The target was a guanylate-binding protein/Atlastin C-terminal domain-containing protein from Coregonus.

Target sequence: MEASERENRAMEEQLEVQEKLKADHQRTYEENVNQLMERMKRDSRNAVAEHDRVLQARLREQNDLLQQGFDDRAHQMQREIDALKGAKAEEEQKNPSFMSTALDTVGTAATLFLPGIIPKVGGMAVKWLSKWF

Starting binder sequence: DDDDDDDEEEEEDLEFANSQFRKLQPLIVKLRRLINEAEEKNGDDAITEILKRSLRAVEEPAEFFYEILRSA

This is the structural model for those sequences.
């Protein structure tokens, strides 16, 4: 009678310990999986953010190069306008209609490259610049 | 993931390239005509050289926009 009761109580205590160990292992496993999932989510967000940063930097650089190209063209066209004006006195006696047309044509072309005209070749600029080289 | 965003950006690039090319092309034609007239009268005139530099400065961006349009 007493030996049987002590065995039942010892067995119940051992089962309770085993159940607690299983619950602890399950909790640890779930916690480890959750931590892994959170790390993977963070790493994915960081990777996407890094790729976006790199893309935006390349787009900015290419837009700056296009704007610089437009600014360089505008300054070059202004130099040509000034050169035509400097040569104008001699050529006007020969052909005044010609000089007027030349100044109008070069002047009109120069307006196409004035500051404030911003090309909208963002994503396309990346694609076409890689082909240009 | 919206393909419409990509299509809209490409259409805006093509529209800008087309607008620029359509403005540049008639100026190139005029510059070539002016150069031909200057060469017929004075082949080494300072005016001729100024116009040739102007033509090259306009042709380069025009070719860039033309390539965008052709490759689309």
């Amino acid at each position: 009678m007493e030996a049987s009761e002590r065995e039942n109580r010892a067995m119940e205590e051992q089962l309770e310990v085993q159940e607690k160990l299983k619950a602890d292992h399950q909790r640890t496993y779930e916690e480890n999986v959750n931590q892994l999932m959170e790390r993977m989510k963070r790493d994915s967000r960081n990777a996407v953010a890094e790729h976006d940063r790199v893309l935006q930097a390349r787009l900015r650089e290419q837009n700056d190069l296009l704007q610089q190209g437009f600014d360089d063209r505008a300054h070059q066209m202004q130099r040509e306008i000034d050169a035509l004006k400097g040569a104008k006195a001699e050529e006007e006696q020969k052909n005044p209609s010609f000089m007027s047309t030349a100044l109008d044509t070069v002047g009109t072309a120069a307006t196409l490259f004035l500051p404030g005209i911003i090309p909208k070749v963002g994503g396309m600029a990346v694609k076409w610049l890689s082909k240009w080289f | 993931d919206d393909d419409d965003d990509d299509d809209e950006e490409e259409e805006e690039d093509l529209e800008f390239a087309n607008s620029q090319f359509r403005k540049l092309q008639p100026l190139i034609v005029k510059l070539r005509r002016l150069i031909n007239e200057a060469e017929e009268k004075n082949g080494d005139d300072a005016i001729t050289e100024i116009l040739k530099r102007s033509l090259r400065a306009v042709e380069e961006p025009a070719e860039f926009f033309y390539e965008i349009l052709r490759s689309a």

All structures and binding effects described here were computed, not measured.

## Trial 1

With D13W+I47K+E60W, the binder was predicted to be about on par with the starting design, which remained the current lead. Binder Trp13 stayed against target Val121 and Met124 but lacked the aspartate's hydrogen bond to the Met124 backbone. Lys47 gave up contact with target Ala87 and paired with Glu91, while Trp60 exchanged a salt bridge to target Arg73 for packing against Gly69, Phe70 and Arg73. These gains and losses may have cancelled.

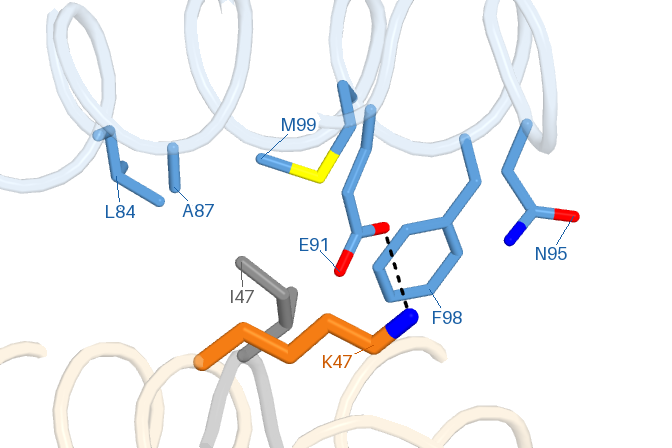
I47K near target Ala87, Glu91 and Phe98, with the old side chain gray, the new one orange and target residues blue. Dashes in these pictures mark polar contacts in a single prediction; the text follows the consensus of the predictions, so the two can differ.

## Trial 2

Once D13E+K41E+E60F was introduced, binding was expected to increase, and this variant became the current lead. Binder Phe60 gave up the salt bridge to target Arg73 but reached a largely hydrophobic patch of Leu66, Gly69, Phe70, Arg73, Trp128 and Trp132. Glu13 moved from target Val121 and Met124 to Pro119, and Glu41, like the lysine, only grazed target Asn95. The phenyl ring's broad contact, wider than that of tryptophan earlier, was a plausible contributor, though no swap was tested alone.

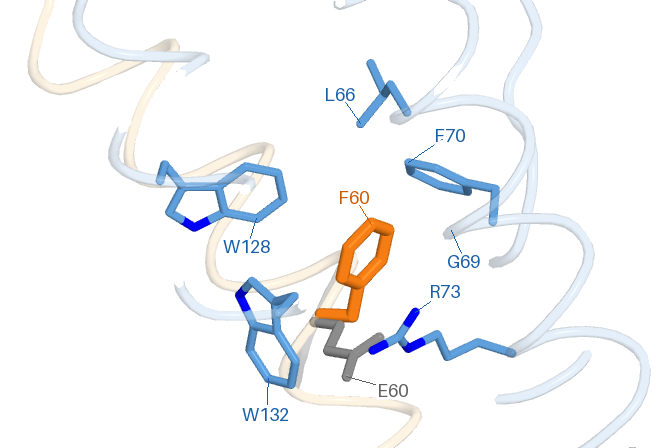
E60F among target Leu66, Phe70, Arg73, Trp128 and Trp132, with the old binder superimposed on the new pose.

## Trial 3

For L24Q+E41D+L51Q, predicted affinity fell far below that of the current lead. No reliable bound arrangement emerged. Binder Leu24 and Leu51 had rested on target Leu112 and Phe98, respectively, so polar glutamines probably suited those nonpolar surfaces poorly. Glu41 had little contact to lose.

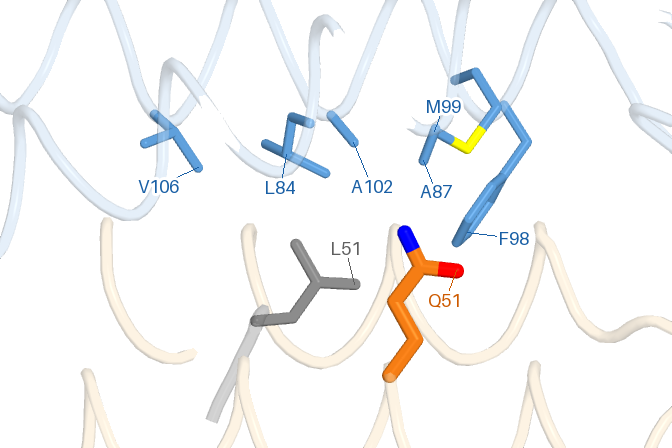
L51Q near target Leu84, Phe98 and Val106, with the variant superimposed on the earlier design's pose.

## Trial 4

P61F+E67L+S71W weakened predicted binding. Binder Phe61 kept the proline's contacts with target Phe70 and Phe113 and added Leu112 and Ile118. Leu67 lost the glutamate's contact with target Trp128, while Trp71 reached Trp132, which the serine had not. Elsewhere, binder Lys23, Ser54 and Val58 lost contact with target Leu112, Val106 and Met77, respectively, suggesting that the added bulk disturbed neighbouring packing.

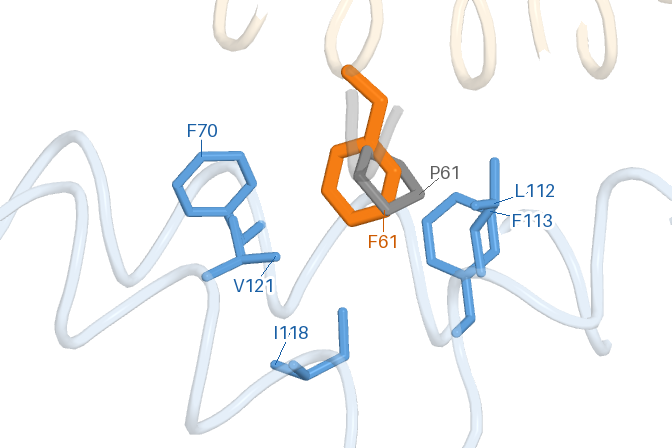
P61F beside target Phe70, Leu112, Phe113 and Ile118.

## Trial 5

The I50V+E63K+I68L binder was modelled as roughly level with the current lead and was not kept. The shorter binder Val50 lost target Ala83. Lys63 gave up the glutamate's contacts with target Trp128, Lys131 and Trp132, as might follow from reversing a charge beside a lysine. Leu68 moved from target Pro119 to Val121, Met124 and Trp128, possibly offsetting those losses.

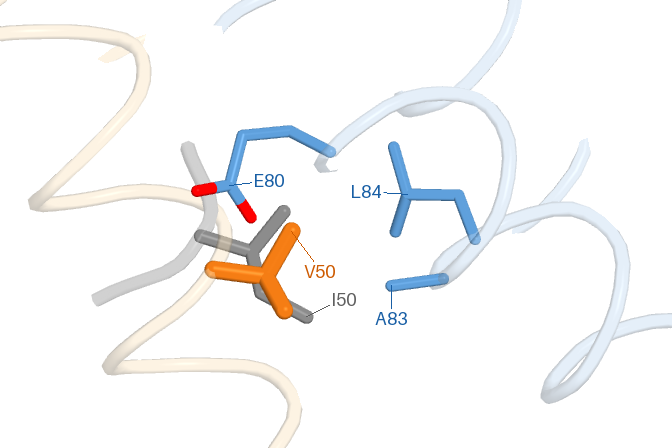
I50V beside target Glu80, Ala83 and Leu84.

## Trial 6

With L24F+I47V+I68L, binding was expected to increase, and all three swaps passed into the current lead. Binder Phe24 kept target Leu112 and added Phe113, while the smaller Val47 kept target Met99 but lost Phe98. Leu68 again settled against target Val121, Met124 and Trp128. Binder Phe16 and Ala17 also gained contacts with target Ile117 and Met124, respectively, and Glu41 hydrogen-bonded to Asn95. Fuller coverage of the hydrophobic surface may explain the gain, although I68L had not sufficed with different partners.

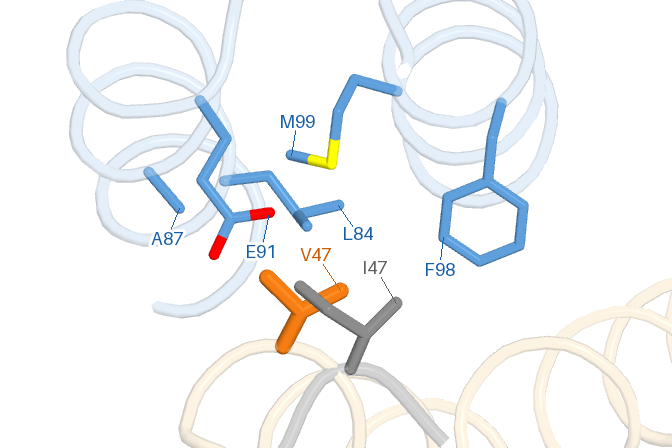
I47V near target Phe98 and Met99.

## Trial 7

For E10W+A17G+E67W, predicted affinity was lower than for the current lead. Binder Trp10 traded a salt bridge with target Lys127 for packing on Trp128 and Lys131. Gly17 lost most of the alanine's contact with target Met124, and Trp67 simply retained Trp128. Binder Glu13, which in the lead hydrogen-bonded to the backbone of target Gly123 and Met124, lost those bonds. The new rings apparently did not compensate for the polar contacts.

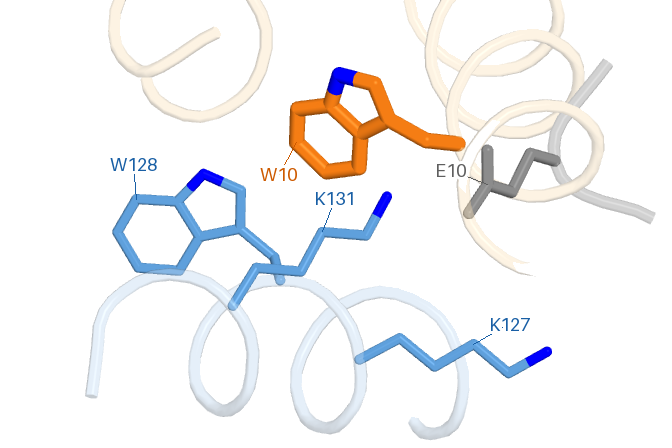
E10W near target Lys127, Trp128 and Lys131.

## Trial 8

K23P+L27Y+R53A greatly weakened predicted binding. The binder shifted on the target. Its Pro23 nearly lost target Leu112, which Tyr27 picked up alongside Thr108 and Ala109. Ala53 still touched target Glu80 but could not form the arginine's salt bridge. That loss, together with a proline likely to distort the first helix, could account for the decline.

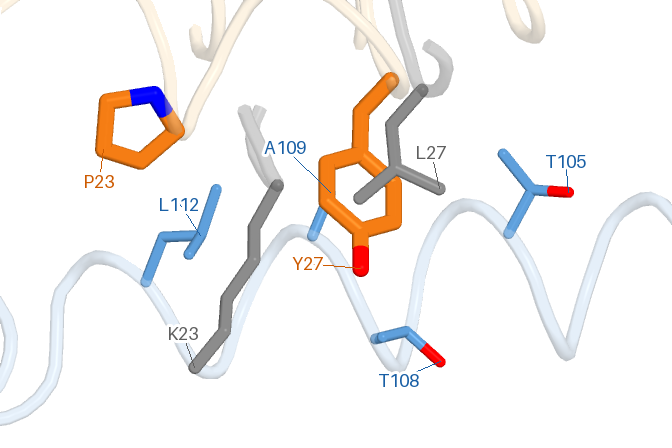
L27Y and K23P beside target Thr108, Ala109 and Leu112.

## Trial 9

The E10F+R53Q+F64Y binder was predicted to be far looser than the current lead. Binder Phe10 and Gln53 lacked the salt bridges to target Lys127 and Glu80, respectively. Tyr64 kept target Leu66 and gained Phe70, but lost Ile118, Val121 and Trp128. Its hydroxyl may have been unwelcome in that nonpolar site, though the lost charge pairs were an equally plausible cause.

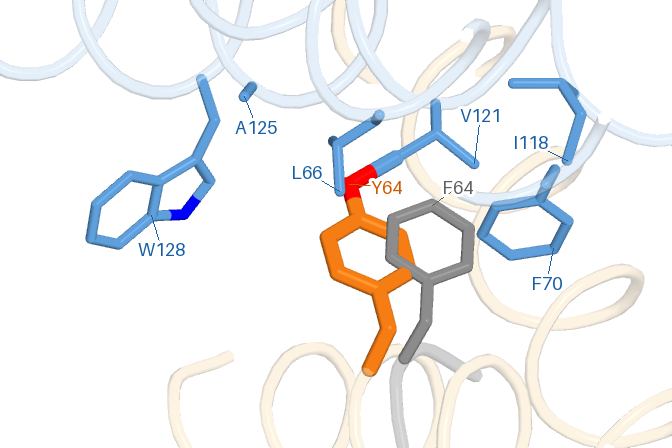
F64Y among target Leu66, Phe70, Ile118, Val121 and Trp128.

## Trial 10

Once A38F+I50Y+L68R was introduced, binding was expected to decrease. Binder Phe38 reached only target Phe98, as the alanine had, and Tyr50 kept target Ala83 and Leu84 but lost Glu80. Arg68 retained only target Met124, giving up Val121 and Trp128, which suggested that a charged side chain fitted this hydrophobic patch poorly.

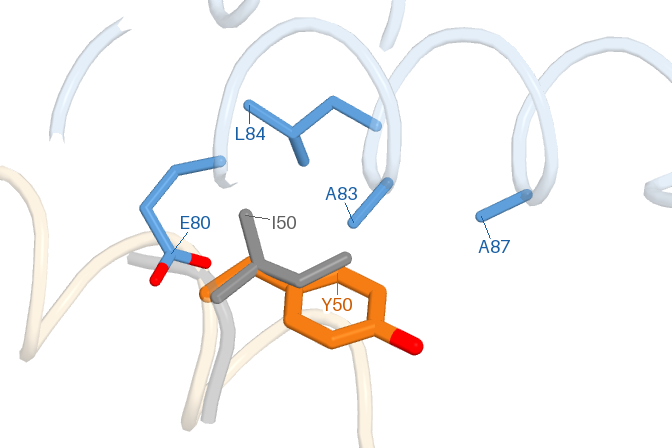
I50Y beside target Glu80, Ala83 and Leu84.

## Trial 11

For L27W+L31F+A57P, predicted affinity dropped sharply. The complex could not be modelled with confidence. Binder Leu27 and Leu31 had lain against the small target residues Thr105, Thr108 and Ala109, where large rings may not have fitted. Proline could also have disrupted the second helix where binder Ala57 had met target Arg73 and Met77.

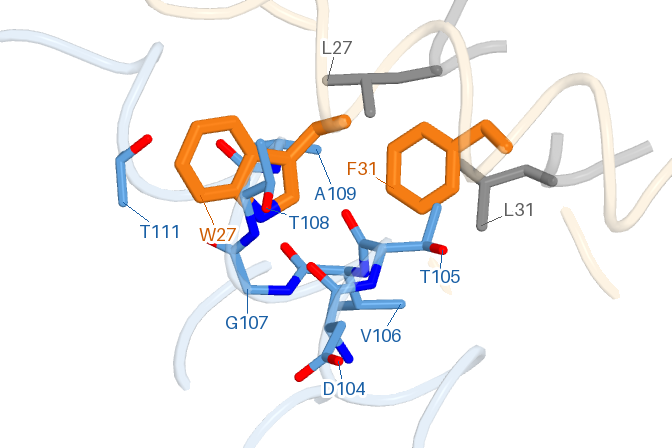
L27W and L31F near target Thr105, Thr108 and Ala109, with the variant superimposed on the earlier design's pose.

## Trial 12

E37V+A57L+F64P weakened predicted binding. Binder Val37 made fuller contact with target Phe98, and Leu57 added target Gln76 to Arg73 and Met77. However, Pro64 touched only target Lys131, abandoning Leu66, Ile118, Val121 and Trp128, and the binder changed position. Losing the aromatic ring probably outweighed the local gains.

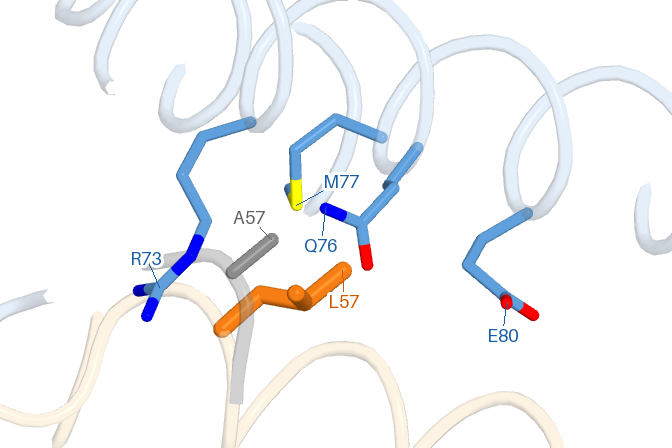
A57L beside target Arg73, Gln76 and Met77.

## Trial 13

The I50K+R53N+F65I binder was predicted to be much looser than the current lead. It had no dependable placement, so only the old contacts offered clues. The swaps put a charge where binder Ile50 had met target Ala83 and Leu84, removed Arg53's salt bridge to target Glu80, and took away the ring that had covered target Ile117 and Val121.

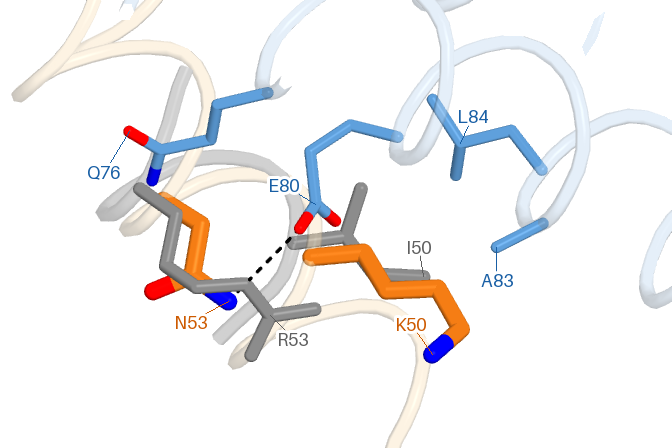
I50K and R53N near target Gln76, Glu80, Ala83 and Leu84.

## Trial 14

With L34I+V47L+F65H, binding was expected to decrease steeply. The bound structure was again uncertain. Binder Leu34 had nestled among target Phe98, Thr101, Ala102 and Thr105, where isoleucine's different branching may have fitted poorly. Leu47 added bulk near target Met99, and His65 brought polarity to a position facing target Ile117 and Val121. Their effects could not be separated.

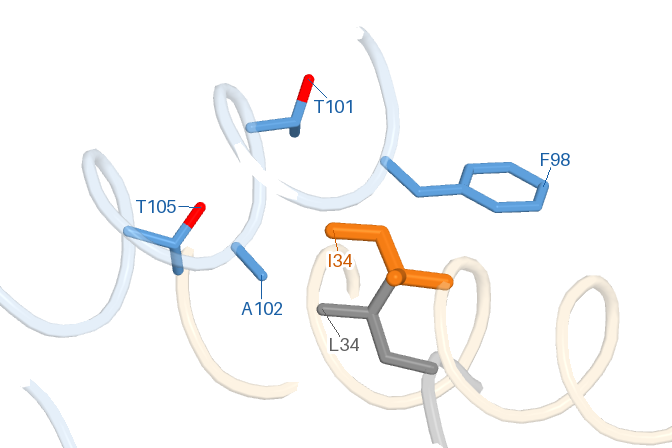
L34I near target Phe98, Thr101, Ala102 and Thr105.

## Trial 15

For L34E+V47I+R53M, predicted affinity was greatly lowered. No convincing complex was obtained. Binder Glu34 placed a charge at the largely nonpolar site around target Phe98 and Ala102, and Met53 could not pair with target Glu80. Both were likelier causes than Ile47, which earlier leads had carried.

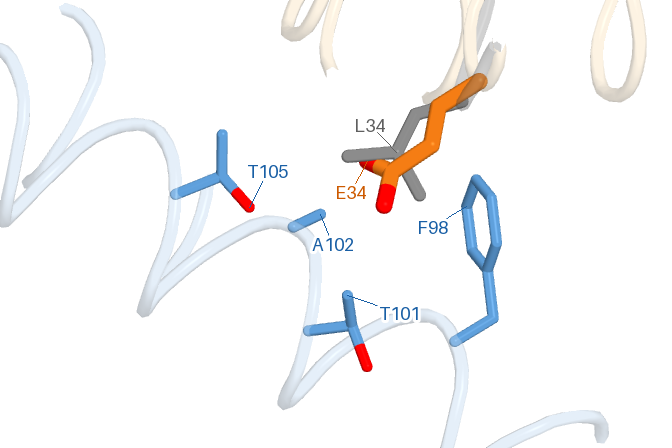
L34E near target Phe98, Thr101, Ala102 and Thr105, with the variant superimposed on the earlier design's pose.

## Trial 16

Q20F+L34F+E41N greatly weakened predicted binding. Binder Phe20 packed against target Leu112 and Ile117, which the glutamine had only brushed, and Phe34 kept the leucine's partners. Asn41 lost the hydrogen bond to target Asn95, and binder Glu10 and Glu13 lost polar contacts with target Lys127, Gly123 and Met124. The larger rings may have unseated the first helix, but the contacts did not fully explain so large a decline.

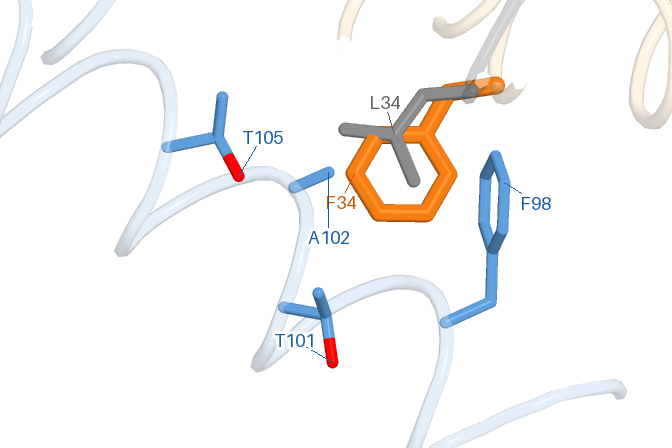
L34F beside target Phe98, Thr101, Ala102 and Thr105.

## Final design and target preferences

The best design came from trial 6 and carried D13E+L24F+K41E+I47V+E60F+I68L. It was predicted to bind far better than the starting design, with a confidently modelled interface.

Final binder sequence: DDDDDDDEEEEEELEFANSQFRKFQPLIVKLRRLINEAEEENGDDAVTEILKRSLRAVEFPAEFFYELLRSA

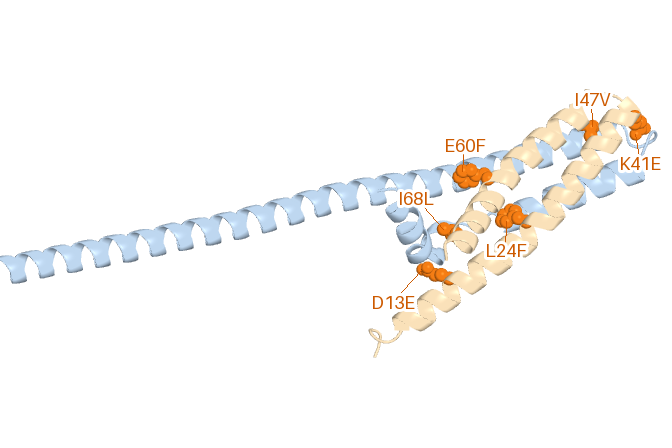
The whole final complex, with the target pale blue, the binder pale orange and side chains that differ from the start as orange spheres.

The predictions favored broad hydrophobic coverage by both binder helices, although swaps came in groups and single-position preferences remain inferences. Binder phenylalanines suited position 24 against target Leu112 and Phe113, position 60 against Phe70 and Arg73, and positions 16, 64 and 65 around Ile117 to Val121. Leucines suited binder positions 27, 31 and 34 along target Phe98 to Ala109, and position 68 against Val121, Met124 and Trp128. Branched aliphatic residues suited binder positions 47 and 50, facing target Met99 and Leu84.

The favored polar contacts joined binder Arg53 to target Glu80, Glu10 to Lys127, Glu13 to the backbone of Gly122 to Met124, and Glu41 to Asn95. Every variant that replaced binder Glu10, Leu34 or Arg53 was predicted to bind more weakly. The predictions also argued against new prolines within the helices, polar or charged residues on the hydrophobic face, and large rings at binder positions 27, 31 and 34.